# Mutating a nanobody against kinesin light chain

The target was kinesin light chain from *Lygus hesperus*, possibly a single domain of it.

Target sequence: MACAKEEMGEYIEMKTLLLESLAVHEQKFTAKHAKVGRVLLQLTRAHGYCNEPEAQLRTAERALGIIQGHCGPTHLQTTNAMMAVADAYGANRDVHRQLQLAQHVMERL

Starting nanobody, numbered sequentially along the chain: QVQLQESGGGLVQAGGSLRLSCAASGNIFGIVTMGWYRQAPGKEREFVAAIIGGDVPLYADSVKGRFTISRDNAKNTVYLQMNSLKPEDTAVYYCASNSRDYWGQGTQVTVSS

This is the structural model for those sequences.
Amino acid sequence: MACAKEEMGEYIEMKTLLLESLAVHEQKFTAKHAKVGRVLLQLTRAHGYCNEPEAQLRTAERALGIIQGHCGPTHLQTTNAMMAVADAYGANRDVHRQLQLAQHVMERL
Amino acid sequence: QVQLQESGGGLVQAGGSLRLSCAASGNIFGIVTMGWYRQAPGKEREFVAAIIGGDVPLYADSVKGRFTISRDNAKNTVYLQMNSLKPEDTAVYYCASNSRDYWGQGTQVTVSS
Repeated sequence: MACAKEEMGEYIEMKTLLLESLAVHEQKFTAKHAKVGRVLLQLTRAHGYCNEPEAQLRTAERALGIIQGHCGPTHLQTTNAMMAVADAYGANRDVHRQLQLAQHVMERL
Repeated sequence: QVQLQESGGGLVQAGGSLRLSCAASGNIFGIVTMGWYRQAPGKEREFVAAIIGGDVPLYADSVKGRFTISRDNAKNTVYLQMNSLKPEDTAVYYCASNSRDYWGQGTQVTVSS
């Protein structure tokens, strides 16, 4: 379902603020800093609310790479990032990859 | 600035096996999702297999049970072991990463009956 126009305006504003936050974090830290990973997870949700499934997937995969690099493959934060990737597969109508990844994540909980 | 290089393609008889390799080089930090796509002549490129987060394998239904994806993190290399090959597996196989932001040049796999 598309967001109502007023809610869509709020999601677009949130996305814009997150993009600005990301740019600042990348300039002050490296692109691989843990805080960049957390901002990217928030940006992933914003892309989802704005119905931007390809950007949602790219952002979720970036977030996963950073978060896993810092926390390791089985950490709760890494598991959350993998769920964000699974959600992004669903947003791209790739139900098959979504279900496979979600199943693996659930087995780790 | 990531380069992906495939190798291991070739001609094989039906029922045979091949192992494809994809080596990643360049600025590879955060490249933890790599996979394989294939394109047969006249068809759209289709998903074959991916390894998510460096250790979670996903497969297309058409290859599940016959193909195995794996990753050597020390070498930044992903492998696709292809067993029980069929003529319908004939295609150019492409390595890709990070939602297909980076692509290799492709390697030909031909399965004769």

Nothing was tested at the bench, so every structure and every effect on binding here is a prediction.

## G30S/L58E

With G30S/L58E, predicted engagement of the target was severely impaired, and no reliable complex emerged. Gly30 in CDR1 had only grazed the target's Gly65, whereas Leu58 in CDR2 had nestled against its Tyr89, Arg97, Gln100 and Leu101. Burying a carboxylate there was probably costly, although Ser30 may have contributed.

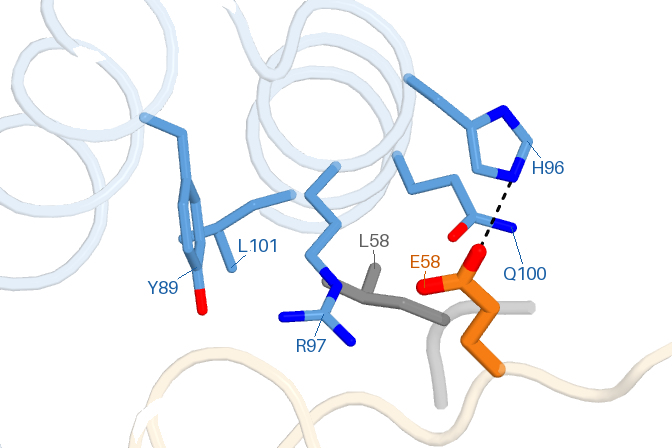
L58E beside Tyr89, Arg97, Gln100 and Leu101, with the old side chain gray, the new one orange and target residues blue. In every panel, a dashed line is a polar contact in that particular model; a bond that most other predictions lack is treated as absent in the text.

## G53Y/G54L

For G53Y/G54L, the computed verdict was a heavy loss. Both CDR2 glycines had lain by the target's Gln68, Gly53 making a backbone hydrogen bond to it. The mutant could not be placed with confidence, perhaps because this turn lacked room for side chains.

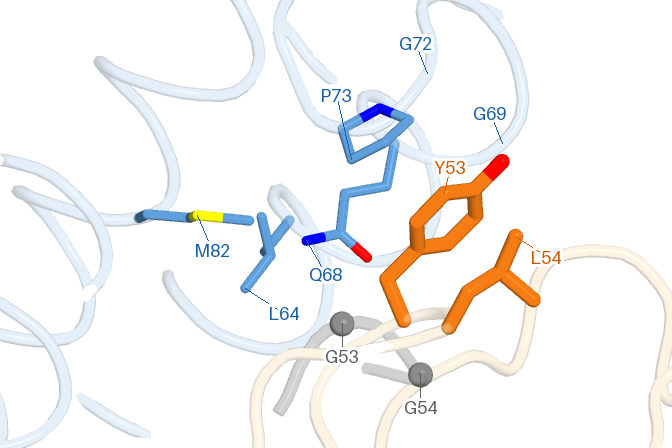
G53Y/G54L near the target's Leu64, Gln68, Pro73 and Met82.

## L58I/Y59T

L58I/Y59T was a predicted setback. Thr59 kept the backbone hydrogen bonds that Tyr59 had made to the target's His96 and Gln100. Ile58 still met Arg97, Gln100 and Leu101 but lost Tyr89, suggesting that leucine's shape fitted this patch better.

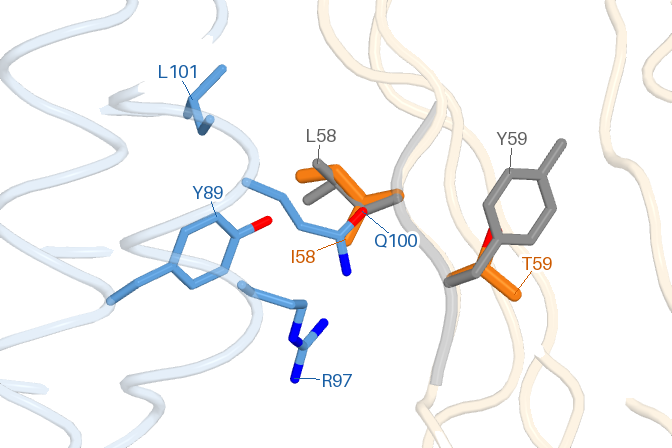
L58I/Y59T with the target's Tyr89, Arg97, Gln100 and Leu101.

## Y59T/S99E

Y59T/S99E left modelled binding about the same, and the parent sequence was retained. Thr59 held the backbone bond to the target's Gln100, though not to His96. In CDR3, Glu99 kept serine's backbone bond to the target's Glu61 but gave up the side-chain bond and the contact with Arg58. Threonine's apparent tolerability here cast suspicion on Ile58 in the previous mutant.

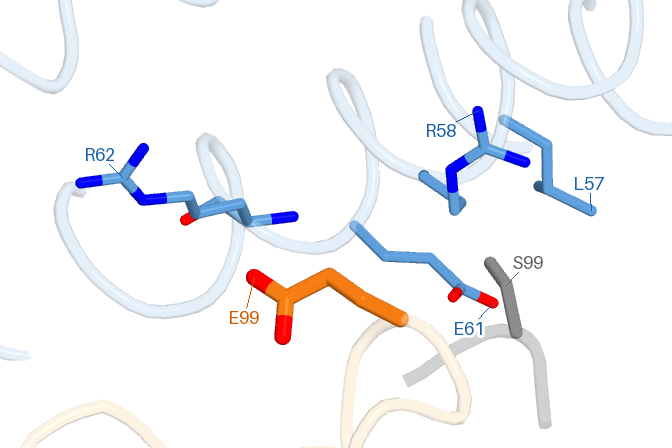
S99E near the target's Leu57, Arg58, Glu61 and Arg62.

## G53M/G54N

Carrying G53M/G54N, the binder was expected to bind far worse, and it found no convincing orientation. Flexible methionine and polar asparagine did not rescue substitution of the glycines beside the target's Gln68. Crowding or backbone strain could explain this, at either position.

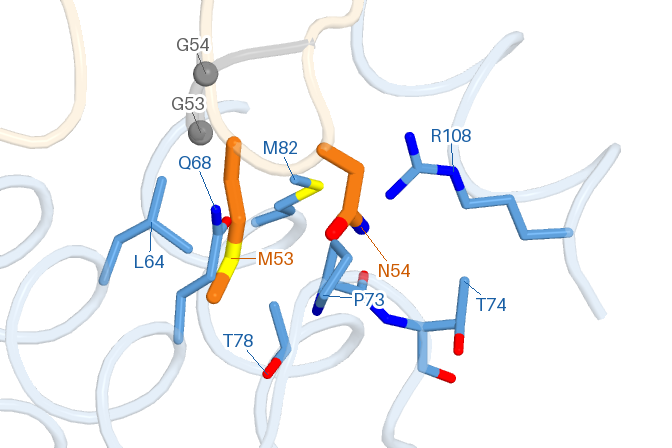
G53M/G54N laid onto the parent's pose, near the target's Leu64, Gln68 and Met82.

## P57F/S99I

Once the binder took on P57F/S99I, its predicted engagement fell sharply, leaving no trustworthy model of the complex. Pro57 had merely brushed the target's Gln100, but its ring may have braced CDR2. Isoleucine at 99 also removed the hydroxyl that had bonded to the target's Glu61, though Glu99 had managed without that bond.

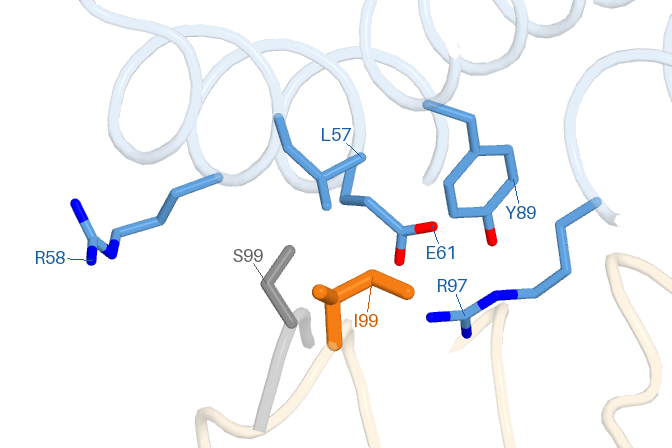
S99I near the target's Leu57, Arg58 and Glu61.

## V56L/S99Y

The prediction for V56L/S99Y was a large loss, with no dependable binding mode. Val56 had rested against the target's Met82 and His104, and Ser99 against Arg58 and Glu61. Both replacements added bulk, and either might have held the surfaces apart.

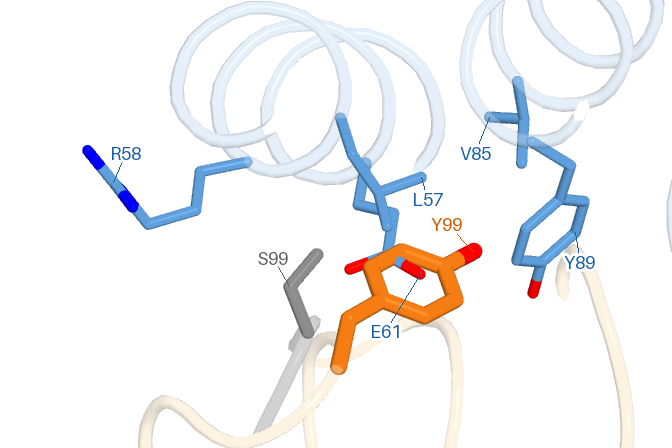
S99Y laid onto the parent's pose, near the target's Leu57, Arg58 and Glu61.

## F29Y/D101W

F29Y/D101W was likely a step backward for binding. Tyr29 leaned on the target's Lys32 as phenylalanine had, and Trp101 in CDR3 lay against Arg58 as aspartate had. The contacts did not explain the decline, although removing a negative charge beside an arginine was a plausible cost.

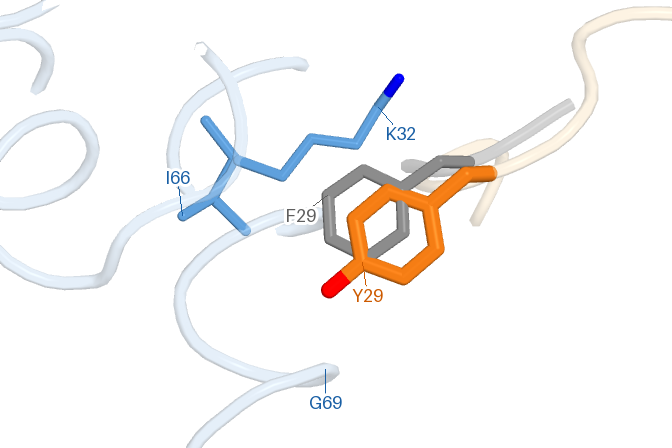
F29Y beside the target's Lys32, Ile66 and Gly69.

## F29I/G30A

F29I/G30A worsened computed binding. Ile29 still touched the target's Lys32, while Ala30 lost glycine's faint contact with Gly65. These changes were small, so the cost may have lain in CDR1 conformation, which branching at 29 and a methyl at 30 could both restrict.

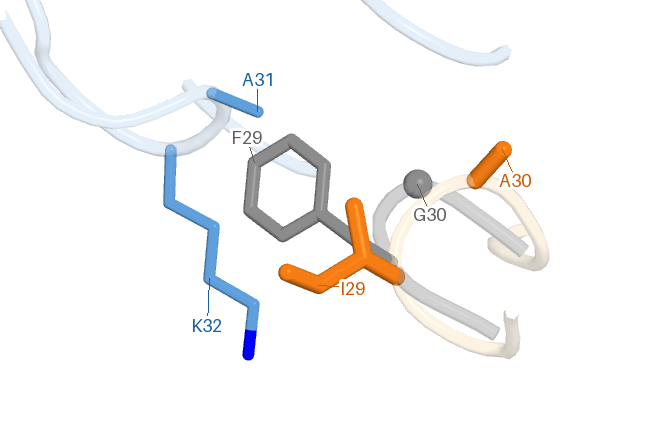
F29I/G30A near the target's Ala31 and Lys32, with the old binder laid onto the new pose.

## F29D/V32M

With F29D/V32M in place, the binder was predicted to bind better, and this mutant became the parent sequence. Asp29 exchanged the ring's contact with the target's Lys32 for a salt bridge to Arg62. Met32 only skimmed Glu61, whereas valine had sat against Leu64 and Gly65.

Nearby, the binder's Ile31 gained a backbone hydrogen bond to Gly65 and contact with Gln68, and its Thr33 a backbone bond to Glu61. CDR1 seemed to have settled differently along the helix, though neither mutation could be credited alone.

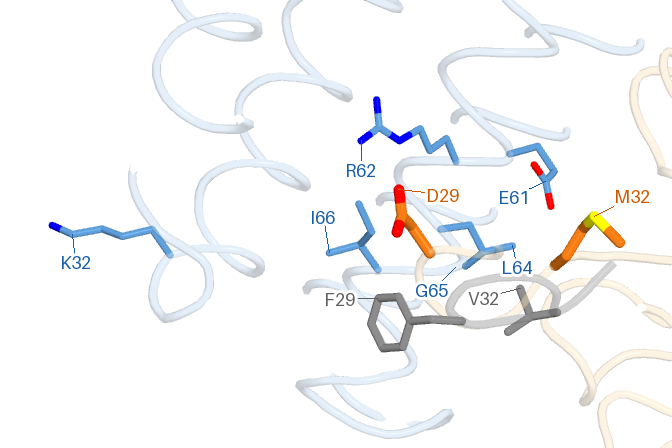
F29D/V32M with the target's Lys32, Glu61, Arg62, Leu64 and Gly65.

## P57K/Y59F

Adding P57K/Y59F badly impaired modelled engagement. Locally little changed: Lys57 grazed the target's Gln100 as proline had, and Phe59 kept the backbone bond to Gln100 and added one to His96. In CDR1, however, Asp29 lost its salt bridge and Ile31 its hold on Gly65 and Gln68, although Met32 reached Gly65. Losing proline's rigidity may have shifted the whole binder.

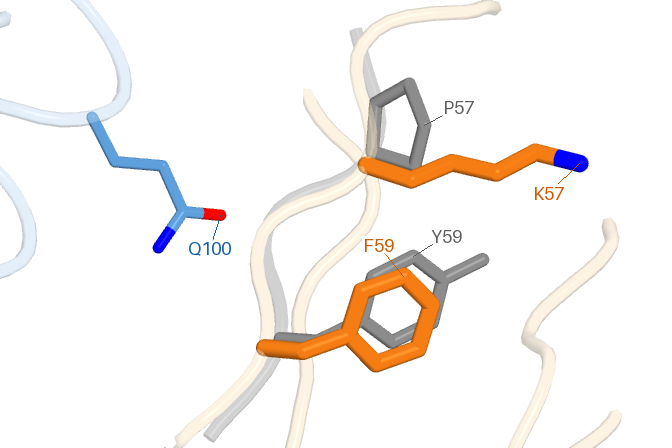
P57K/Y59F beside the target's Gln100.

## V56H/L58Q

V56H/L58Q came out as a major predicted loss, with no credible placement on the target. Val56 had contacted the target's Met82, Leu101 and His104, and Leu58 the adjoining patch around Tyr89. Polar replacements would shed water to enter this largely nonpolar surface, probably for little return.

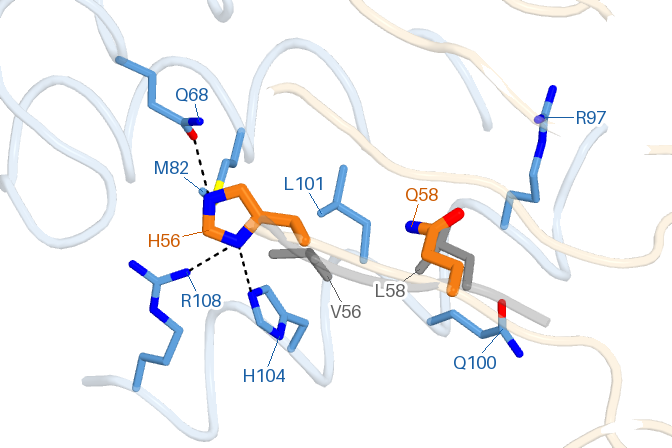
V56H/L58Q near the target's Met82, Arg97, Gln100, Leu101 and His104.

## G53H/Y59E

G53H/Y59E was likely a severe setback for binding, and the complex could not be modelled reliably. Gly53 and Tyr59 had bonded through their backbones to the target's Gln68 and Gln100, respectively. The result matched the earlier Gly53 replacements, although the new charge at 59 could also have hurt.

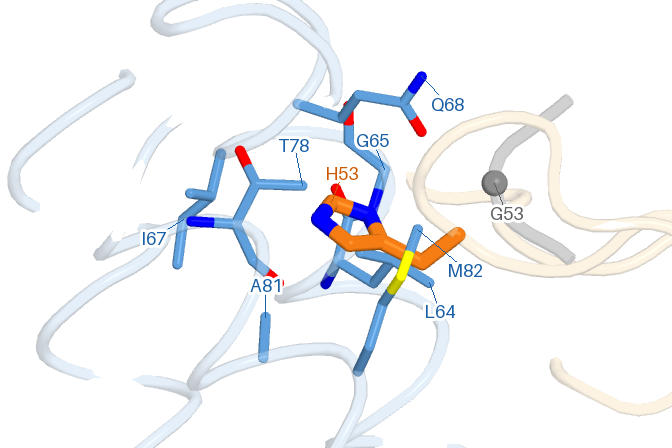
G53H laid onto the parent's pose, near the target's Leu64, Gln68 and Met82.

## T33I/R100Y

T33I/R100Y improved predicted binding and was carried forward as the parent sequence. Ile33 kept threonine's backbone bond and packing with the target's Glu61, and neither arginine nor tyrosine at 100 made a lasting target contact. Around them, Asp29 switched its salt bridge from Arg62 to Lys32, Met32 gained packing and a backbone bond with Glu61, and Ile31 released Gly65 and Gln68. The benefit may have come indirectly from reseating the loops, and could not be assigned to either mutation.

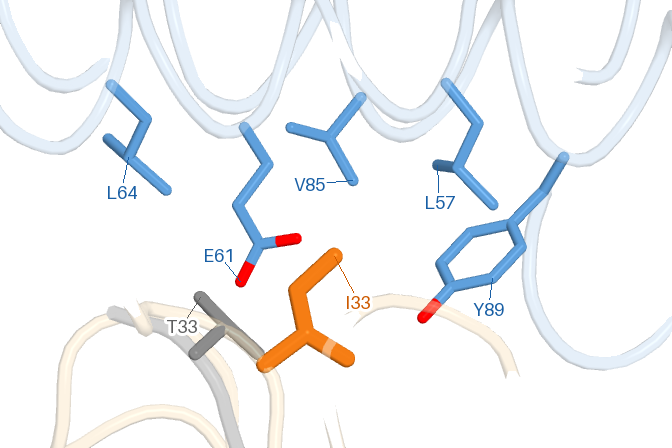
T33I near the target's Leu57, Glu61, Leu64, Val85 and Tyr89.

## I52T/S99G

With I52T/S99G, the binder was expected to hold the target far less well, and its position became uncertain. Ile52 in CDR2 had lain against the target's Tyr89 and Leu101, which a smaller, polar threonine would cover poorly. Ser99 by then only brushed the target's Leu57, but glycine might have loosened CDR3.

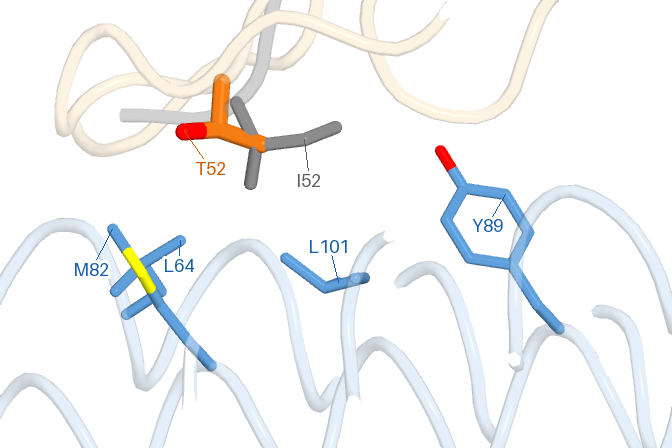
I52T laid onto the parent's pose, near the target's Leu64, Met82, Tyr89 and Leu101.

## D55Y/Y100L

Introducing D55Y/Y100L roughly preserved predicted engagement, and the parent sequence stayed. In CDR2, Asp55's salt bridge to the target's Arg108 gave way to tyrosine packing against Gln68 and Pro73. Leu100 remained without a stable partner, while the binder's Asn98 gained a hydrogen bond to Tyr89. The new contacts may have offset the lost charge pair.

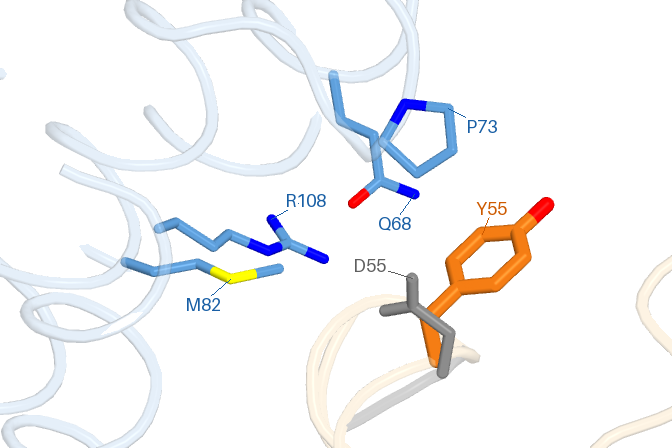
D55Y with the target's Gln68, Pro73, Met82 and Arg108.

## G30R/P57S

The computed verdict on G30R/P57S was a steep loss. Gly30 had glanced off the target's Glu61, but arginine found no steady partner. Ser57 lost proline's backbone bond to His104 and merely neared Gln100, while the binder's Met32 slipped off Leu64. As serine has the same backbone carbonyl, proline may have mattered by positioning it.

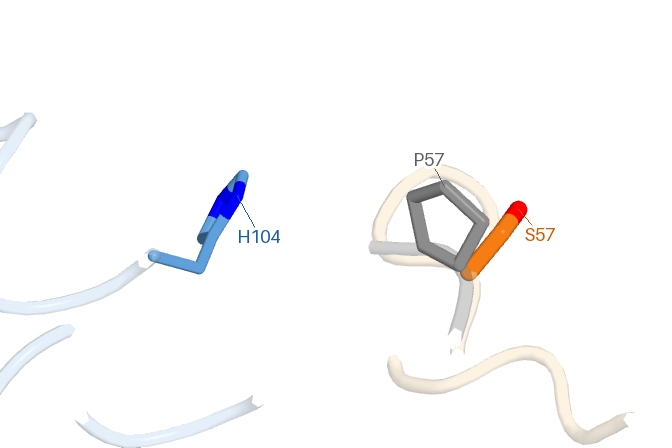
P57S beside the target's His104.

## Y59S/S99K

Y59S/S99K was predicted to be much worse and yielded no well-defined complex. Tyr59 had made a backbone bond to the target's Gln100, and Ser99 had lightly touched Leu57. Lysine could have been repelled by the nearby Arg58, or serine could have supported CDR2 poorly, but the contacts settled neither possibility.

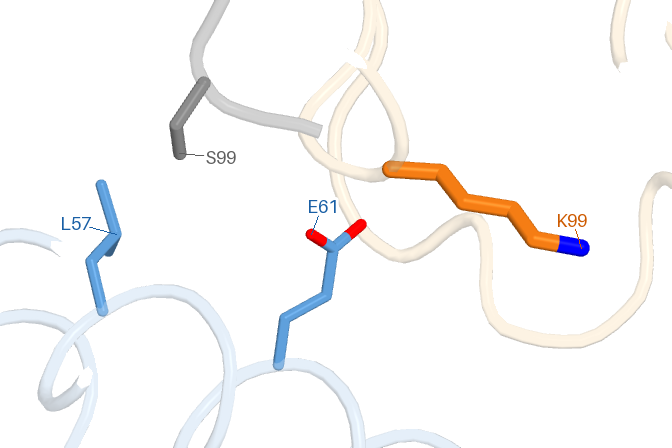
S99K laid onto the parent's pose, near the target's Leu57 and Glu61.

## The final design and what the target favors

The best design combined F29D/V32M with T33I/R100Y. It was predicted to bind far better than the start, with moderate confidence in its interface.

Final sequence: QVQLQESGGGLVQAGGSLRLSCAASGNIDGIMIMGWYRQAPGKEREFVAAIIGGDVPLYADSVKGRFTISRDNAKNTVYLQMNSLKPEDTAVYYCASNSYDYWGQGTQVTVSS

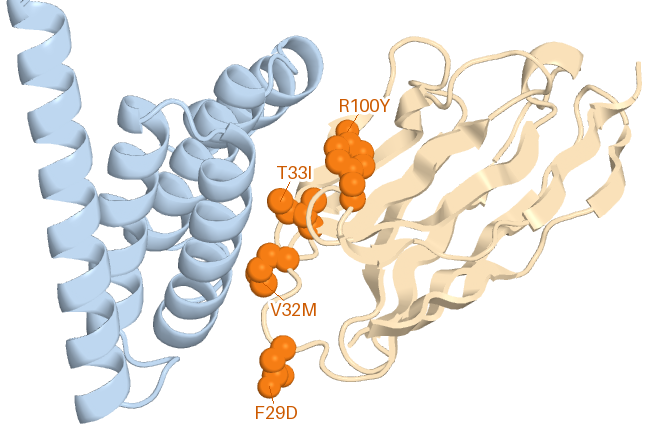
The final complex, with the target pale blue, the binder pale orange and side chains differing from the start as orange spheres.

The predictions favored nonpolar CDR2 side chains, Ile52, Val56 and Leu58, over the target's helical surface of Met82, Tyr89, Leu101 and His104, with framework Tyr37 and Phe47 meeting Arg97. In CDR1 they favored an acid at 29, within reach of the target's Lys32 or Arg62, and the hydrophobic Met32 and Ile33, whose backbones bonded to Glu61. Asp101 and Asp55 complemented the target's Arg58 and Arg108, although tyrosine appeared acceptable at 55. Position 100 needed no direct contact.

The predictions argued against polar residues at 52, 56 and 58, and against replacing Gly30, Gly53, Gly54 or Pro57. Tyrosine at 59 and serine at 99 were the safest choices, with threonine and glutamate tolerated together. Since every mutant carried a pair of mutations, each preference remained an inference.